Antibody substitutions against major sperm protein

The target is major sperm protein isoform alpha, from Rhabditida: MAQSVPPGDINTQPSQKIVFNAPYDDKHTYHIKITNAGGRRIGWAIKTTNMRRLSVDPPCGVLDPKEKVLMAVSCDTFNAATEDLNNDRITIEWTNTPDGAAKQFRREWFQGDGMVRRKNLPIEYNL

The starting antibody Fv, numbered sequentially along each chain, is: VH: QVQLVQSGAEVKKPGASVKVSCKASGYTFTEYEMHWVRQAPGQRPEWMGWIFPLDGDTKYSQKFQDRVNLTRDTSASTVFMELINLRFEDTAIYYCIRFMEDSPWGQGTLVTVSS VL: EIVLTQSPLSLPVTLGQPASISCRSSQDLSDLNGQSYLNWFQQRPGQSPRRLIYKGSIRASGVPDRFSGSGSGTDFTLRISRVEAEDIGVYYCMQSFTEPFTFGQGTRLEIK

Structure prediction before any mutation:
């Protein structure tokens, strides 16, 4: 029942993109604050494009209405002169949790027939 | 070199409160959340929550939500962990930690609750 | 909450020999991309802990290559290929997969 209803909105800070700044000879870490702006409990999870360069922590969780999580997004060292700087992104996926479910992330929530919403945050690498 | 230096050991009676400080150096204080973890004798470490010094926002584990308060002083690069209504089971070593970085934990602060 | 179980809890070793520490999780620590969110920390006597390994197998900056992490999903291993005197201390696994973050009990590594 709850999973047949579209999940509500999330807010992110930053809302548009993630920006890393040169030089890339040391690890860079930025944070994304993800807030459940809807009226129902959600499960959320992250996909990344470049798993060797980009990492997130934590990668998933459960948020009640108005609850937030602070997710670290890190960029490992790389050679900006030779590597592809385009098409990197973080995708936030979220869905309603089933009615009565414990507040504990379950990956099967993303594998069923329930609606999953997505928000992309592109990565910009300043040189 | 990143350092997290905590205030000294405390002895408290049940029902009192304690405030532990953690002074950070060697990095941009406001850019990283600070986590708190405790380890009671014979028990695994427990995560208590985090504070994000840039805006002072916090999140606490459900177990500690009613009794813990994290604050910071950005001009002193210091976070504070206050735990109220102390119980005997709150006897533990309390650590501040910057989890997602290659830095050491704080040295730990022993809080002993005894009558 | 995710329970992490370390074994052994005490590990006497001979200098120059290999050592292995196991960490088992009560649930899969893999994200949607298949990355495992298991960390290893080392605390030497009288020092603050430091991170050795993240994402199950990636060495943190400045960590000697005699330390390696392996495993995925629910079963993880920290291996020291050749134990040195400076490796004495307590080792913790910790999951950063989902809040609340949780720890193993610790493994005390001692020289025989």
């Amino acid at each position: 029942m709850a999973q047949s209803v579209p999940p509500g909105d999330i807010n992110t800070q930053p809302s548009q993109k993630i920006v890393f700044n040169a030089p890339y000879d040391d690890k860079h870490t930025y944070h994304i604050k993800i807030t459940n702006a809807g009226g129902r409990r959600i499960g959320w999870a992250i996909k990344t494009t470049n798993m060797r360069r980009l990492s997130v922590d934590p990668p998933c969780g459960v948020l009640d209405p108005k609850e937030k999580v602070l997710m670290a997004v890190s960029c490992d060292t790389f050679n900006a002169a030779t590597e592809d700087l385009n098409n990197d992104r973080i995708t936030i996926e979220w869905t309603n949790t089933p009615d009565g479910a414990a507040k504990q992330f379950r990956r099967e929530w993303f594998q069923g027939d329930g609606m999953v919403r997505r928000k992309n945050l592109p990565i910009e690498y300043n040189l | 070199q990143v350092q997290l230096v905590q205030s000294g050991a405390e002895v408290k009676k049940p029902g009192a409160s304690v405030k532990v400080s953690c002074k950070a150096s060697g990095y941009t204080f406001t850019e990283y959340e600070m986590h708190w973890v405790r380890q009671a004798p014979g028990q695994r470490p427990e995560w208590m929550g985090w504070i994000f010094p840039l805006d002072g926002d916090t999140k606490y584990s459900q177990k500690f939500q009613d009794r813990v308060n994290l604050t910071r002083d950005t001009s002193a690069s210091t976070v504070f962990m206050e735990l109220i209504n102390l119980r005997f089971e709150d006897t533990a070593i309390y650590y501040c930690i910057r989890f997602m970085e290659d830095s050491p934990w704080g040295q730990g602060t022993l809080v002993t609750v005894s009558s | 909450e995710i329970v992490l179980t370390q074994s052994p809890l005490s590990l006497p070793v001979t200098l120059g020999q290999p050592a292995s520490i196991s960490c088992r999780s009560s649930q899969d620590l893999s994200d949607l991309n298949g990355q495992s969110y298991l960390n290893w920390f080392q605390q030497r006597p009288g020092q603050s802990p430091r991170r050795l390994i993240y994402k199950g197998s990636i060495r943190a900056s400045g960590v000697p290559d005699r330390f390696s992490g392996s495993g995925s999903g629910t079963d993880f291993t920290l291996r020291i290929s050749r134990v040195e005197a400076e490796d004495i201390g307590v080792y913790y696994c910790m999951q950063s997969f989902t809040e609340p973050f949780t720890f193993g009990q610790g493994t005390r590594l001692e020289i025989k």

All structures and binding outcomes here are predictions, with no experimental measurement behind them.

The first mutant is light-chain L32F/N33Y/Y37F. L32 touches target A45 and K47, N33 hydrogen-bonds to target T48, and Y37 to the backbone of target V56. Following these substitutions, the target is predicted to be bound about as well as before, so the starting sequence remains the working design. F32 also reaches target R107 and F110, perhaps offsetting the hydrogen bond that F37 cannot make.

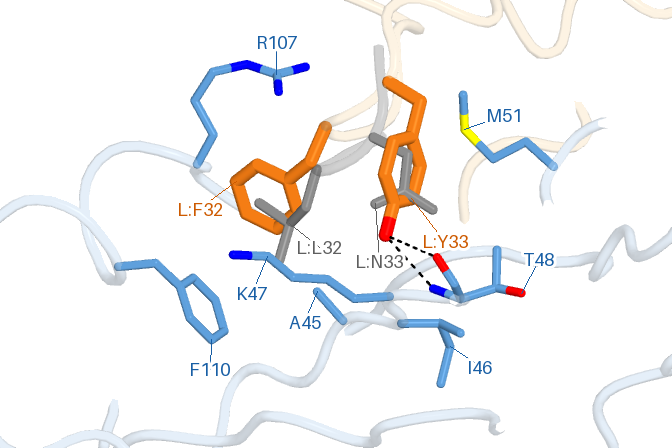
Light-chain L32F/N33Y near target K47, M51 and F110, with old side chains gray, new ones orange and target residues blue. The close-ups each come from a single predicted structure, whose polar contacts are dashed; the text follows the consensus of the predictions, so the two can differ.

Heavy-chain W50Y/M100R with light-chain F97I replaces residues lying against target K68 and L70, D57, and P59, C60 and F105, respectively. The modelled binder holds the target about as firmly, and the working design stands. R100 forms a salt bridge with target D57, but Y50 leaves target K68 and I97 leaves target F105, so gains and losses may cancel.

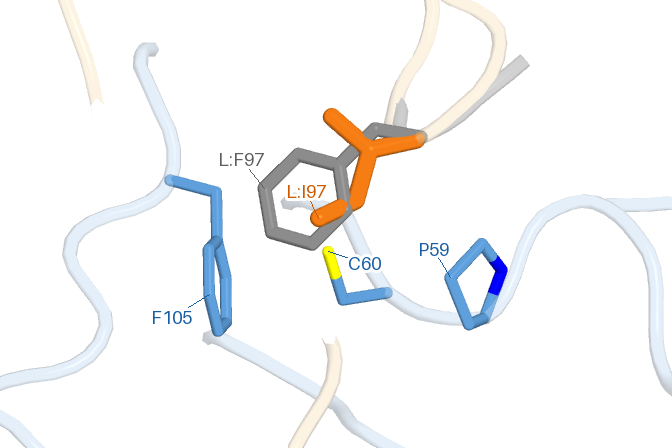
Light-chain F97I beside target P59, C60 and F105.

Light-chain N33L/F97L revisits the asparagine beside target T48 and M51 and the phenylalanine against target P59, C60 and F105. This mutant should bind more avidly, and becomes the working design. L33 trades a hydrogen bond for packing against target K47 and M51, L97 gives up target F105, and light-chain L32 now reaches target F110. Leucine may suit the methionine and the lysine's aliphatic stem, though neither substitution is isolated.

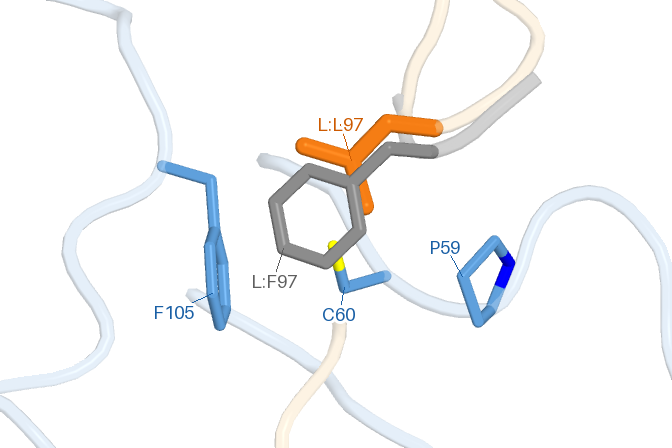
Light-chain F97L beside target P59, C60 and F105.

Heavy-chain E101L with light-chain F101E alters a glutamate now without steady contact and a ring resting on target P58. Swap these in and the binder ends up much weaker in prediction, so they are dropped. No reliable pose emerges; placing a charge against the nonpolar proline is one possible cause.

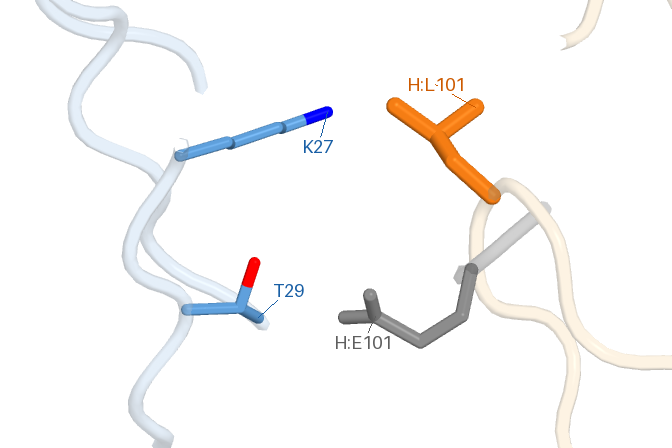
Heavy-chain E101L, laid onto the earlier pose, near target K27 and T29.

Heavy-chain F99R/M100L changes two CDR-H3 residues that have no steady contact in the working design. The modelled interface is plausibly more stable, and both are carried forward. R99 forms a salt bridge with target D57 and touches target A72, despite the like charge of target K27 nearby. L100 makes no lasting contact, which suggests that the new charge pair matters more.

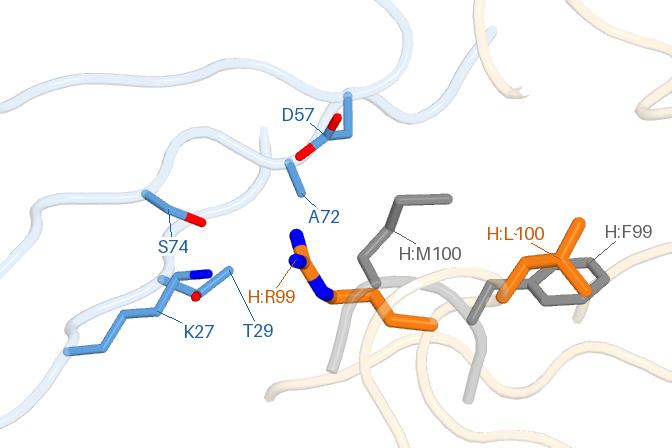
Heavy-chain F99R/M100L near target K27, D57 and A72.

Heavy-chain D57E with light-chain L97F lengthens an aspartate paired with target K33 and K68, and restores the ring beside target P59 and C60. The target is expected to be bound far worse than by the working design, which is kept. E57 loses the salt bridge to target K68. F97 regains target F105, but light-chain Q27 loses its hydrogen bond to that residue's backbone. Either loss could contribute.

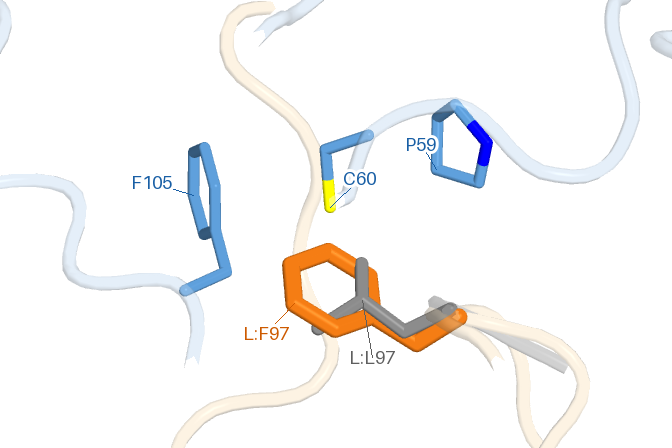
Light-chain L97F beside target P59, C60 and F105.

Heavy-chain R99L, also combined with light-chain L97F, replaces the arginine paired with target D57. The computed binder holds the target far less firmly and is set aside. L99 makes no steady contact, and light-chain Q27 again loses its bond to target F105. The missing salt bridge is a likely cause, but the restored phenylalanine may share the blame.

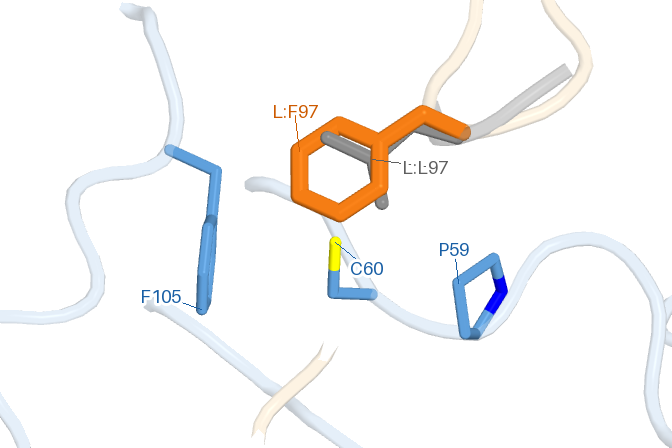
Light-chain L97F, here accompanying heavy-chain R99L, near target P59, C60 and F105.

Heavy-chain K59S/D102N changes residues that form salt bridges with target E67 and K27, respectively. This mutant should bind far less avidly and is not retained. Neither neutral replacement keeps a steady contact, suggesting that at least one of these charge pairs matters in this design.

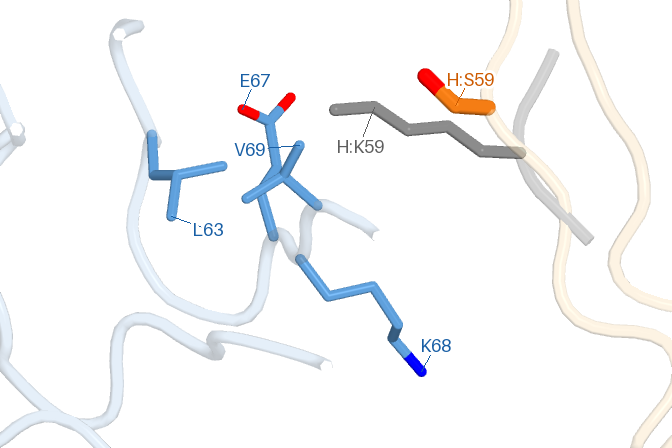
Heavy-chain K59S near target E67 and K68.

Heavy-chain E31T with light-chain L32G alters a residue whose backbone bonds to target H31 and a leucine against target A45, K47 and F110. These substitutions leave a much weaker predicted binder and are discarded. The pose becomes uncertain. Threonine could keep a backbone bond, whereas glycine cannot replace leucine's packing, making L32G the likelier cause.

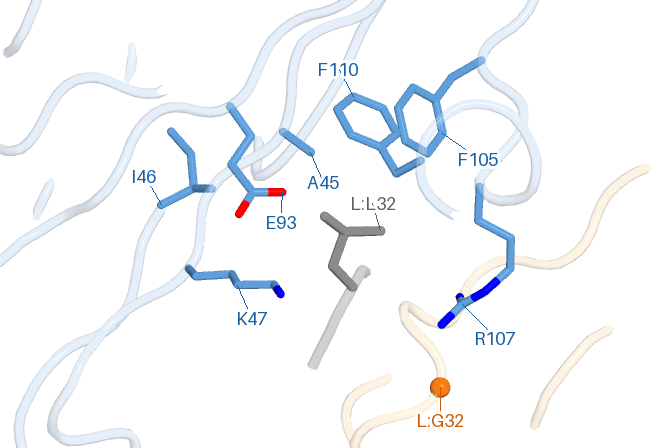
Light-chain L32G, laid onto the earlier pose, near target A45, K47 and F110.

In light-chain D28I/D31N/T98A, D28 grazes target R107, D31 touches target P59 and bonds through its backbone to R107, and T98 lies against target C60 and bonds to its backbone. The modelled interface is plausibly far less stable, leaving the working design unchanged. No dependable pose is found. Removing two acids near an arginine could be costly, as could losing the threonine.

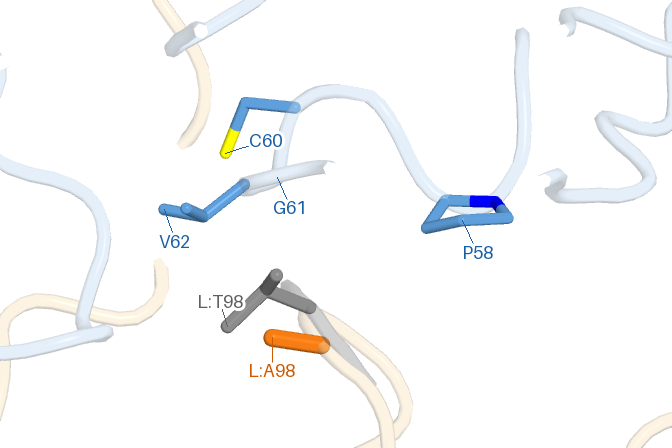
Light-chain T98A near target P58, C60 and G61.

Heavy-chain E33K/L100Y/E101P replaces a glutamate bonded to target H31, a leucine without steady contact, and a glutamate close to the like-charged target D57. The target is predicted to be bound better, and this mutant becomes the working design. Y100 hydrogen-bonds to target S55 and S74 and lies across V56, D57 and A72. K33 bonds to the backbone of target L70, and P101 touches target K27. New packing and relief of repulsion probably outweigh the lost contacts, including that of heavy-chain K59 with target E67.

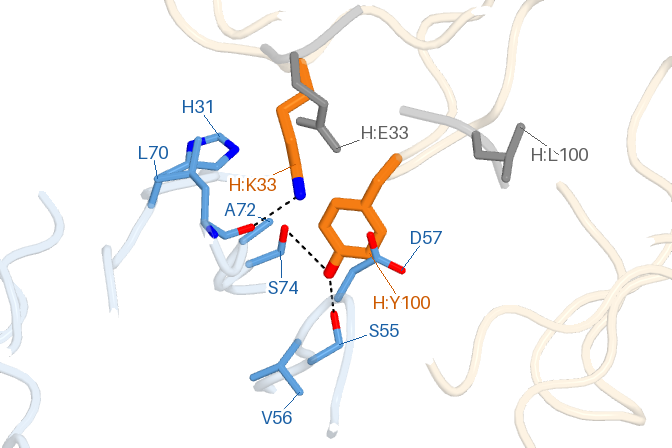
Heavy-chain E33K/L100Y near target S55, D57, L70 and S74, with the old binder laid onto the new pose.

Light-chain L32D/Y37F changes the leucine against target A45, K47 and F110 and the tyrosine on target P59. The modelled binder holds the target much less firmly, and neither substitution is kept. It has no well-defined pose. Since Y37F was tolerated in the first mutant, suspicion falls on the charge introduced into a largely nonpolar contact.

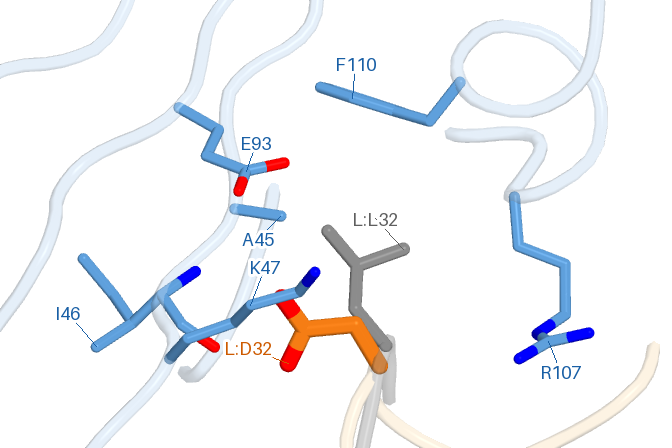
Light-chain L32D, laid onto the earlier pose, near target A45, K47 and F110.

Heavy-chain R99L/Y100I with light-chain L33D replaces the arginine paired with target D57, the tyrosine bonded to target S55 and S74, and the leucine against target K47 and M51. This mutant should bind far less avidly and is dropped. L99 loses steady contact and I100 touches only target D57 and A72, while D33 keeps its neighbours and bonds to the backbone of target T48. The lost CDR-H3 polar contacts are the likelier explanation.

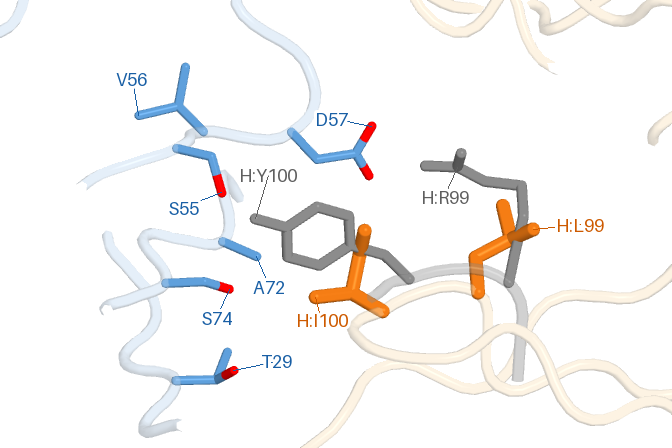
Heavy-chain R99L/Y100I near target S55, D57, A72 and S74.

Light-chain D28N/L32Q/L33F alters CDR-L1 residues touching target R107, the A45 and F110 patch, and K47 and M51, respectively. With these swapped in, the binder is predicted to be much weaker, and the working design stays. No pose can be trusted, so contacts offer no explanation, although a polar residue at light-chain 32 again accompanies the loss.

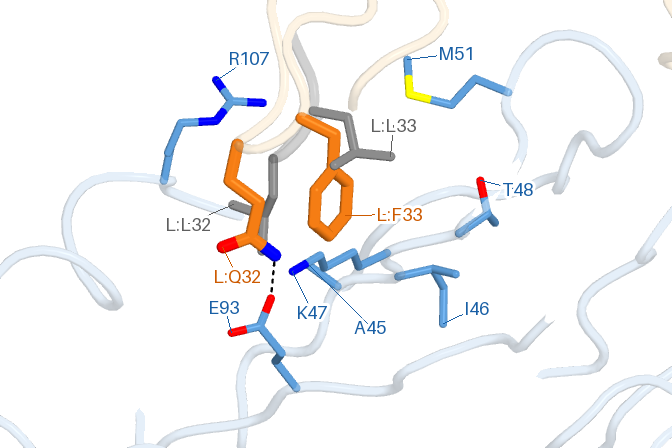
Light-chain L32Q/L33F near target A45, K47 and M51.

Heavy-chain D57W with light-chain L32V replaces the aspartate paired with target K68 and shortens the leucine against target A45, K47 and F110. The computed interface is plausibly far less stable, so the mutant is not adopted. V32 keeps those neighbours and W57 spreads over target K33, K68, V69 and L70. However, the salt bridge to target K68 disappears, as does that between heavy-chain D55 and target K33, and added bulk apparently does not compensate.

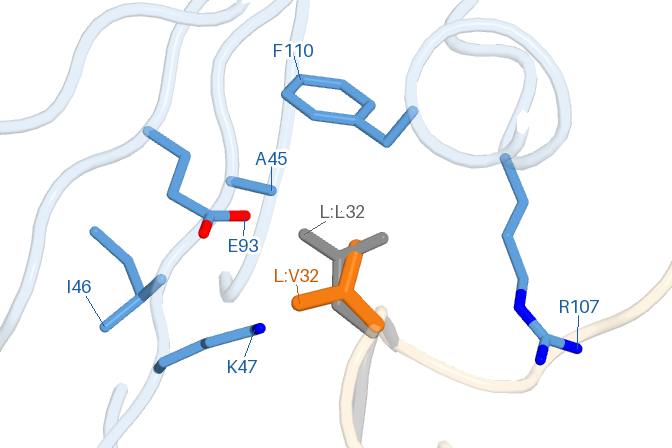
Light-chain L32V near target A45, K47 and F110.

The best design carries heavy-chain E33K/F99R/M100Y/E101P and light-chain N33L/F97L. It has a confidently modelled interface and is predicted to bind far better than the start: VH: QVQLVQSGAEVKKPGASVKVSCKASGYTFTEYKMHWVRQAPGQRPEWMGWIFPLDGDTKYSQKFQDRVNLTRDTSASTVFMELINLRFEDTAIYYCIRRYPDSPWGQGTLVTVSS VL: EIVLTQSPLSLPVTLGQPASISCRSSQDLSDLLGQSYLNWFQQRPGQSPRRLIYKGSIRASGVPDRFSGSGSGTDFTLRISRVEAEDIGVYYCMQSLTEPFTFGQGTRLEIK

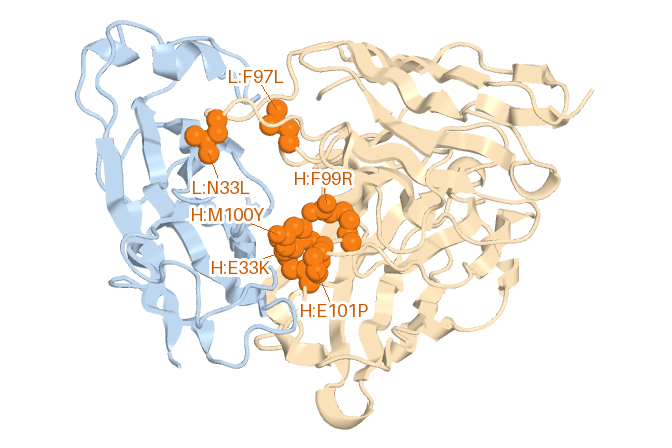
The whole final complex, with the target pale blue, the binder pale orange and side chains differing from the start as orange spheres.

Because substitutions came in groups, preferences at single positions remain inferences. Around target D57, the predictions favor arginine at heavy-chain 99, tyrosine at 100 to reach target S55 and S74, and proline rather than an acid at 101. They favor aspartates at heavy-chain 55 and 57 for target K33 and K68, with heavy-chain K33, W50 and F52 against target L70.

On the light chain, they favor a sizeable hydrophobic residue at 32 for target A45, K47 and F110, and leucines at 33 and 97. Light-chain D31, Y37, T98 and F101 cover target P58 to C60, while Q27 and D28 engage target Q104 to R107. The predictions argue against glycine or polar residues at light-chain 32, a charge against target P58, enlarging heavy-chain D57, and exchanging salt bridges for hydrophobic bulk.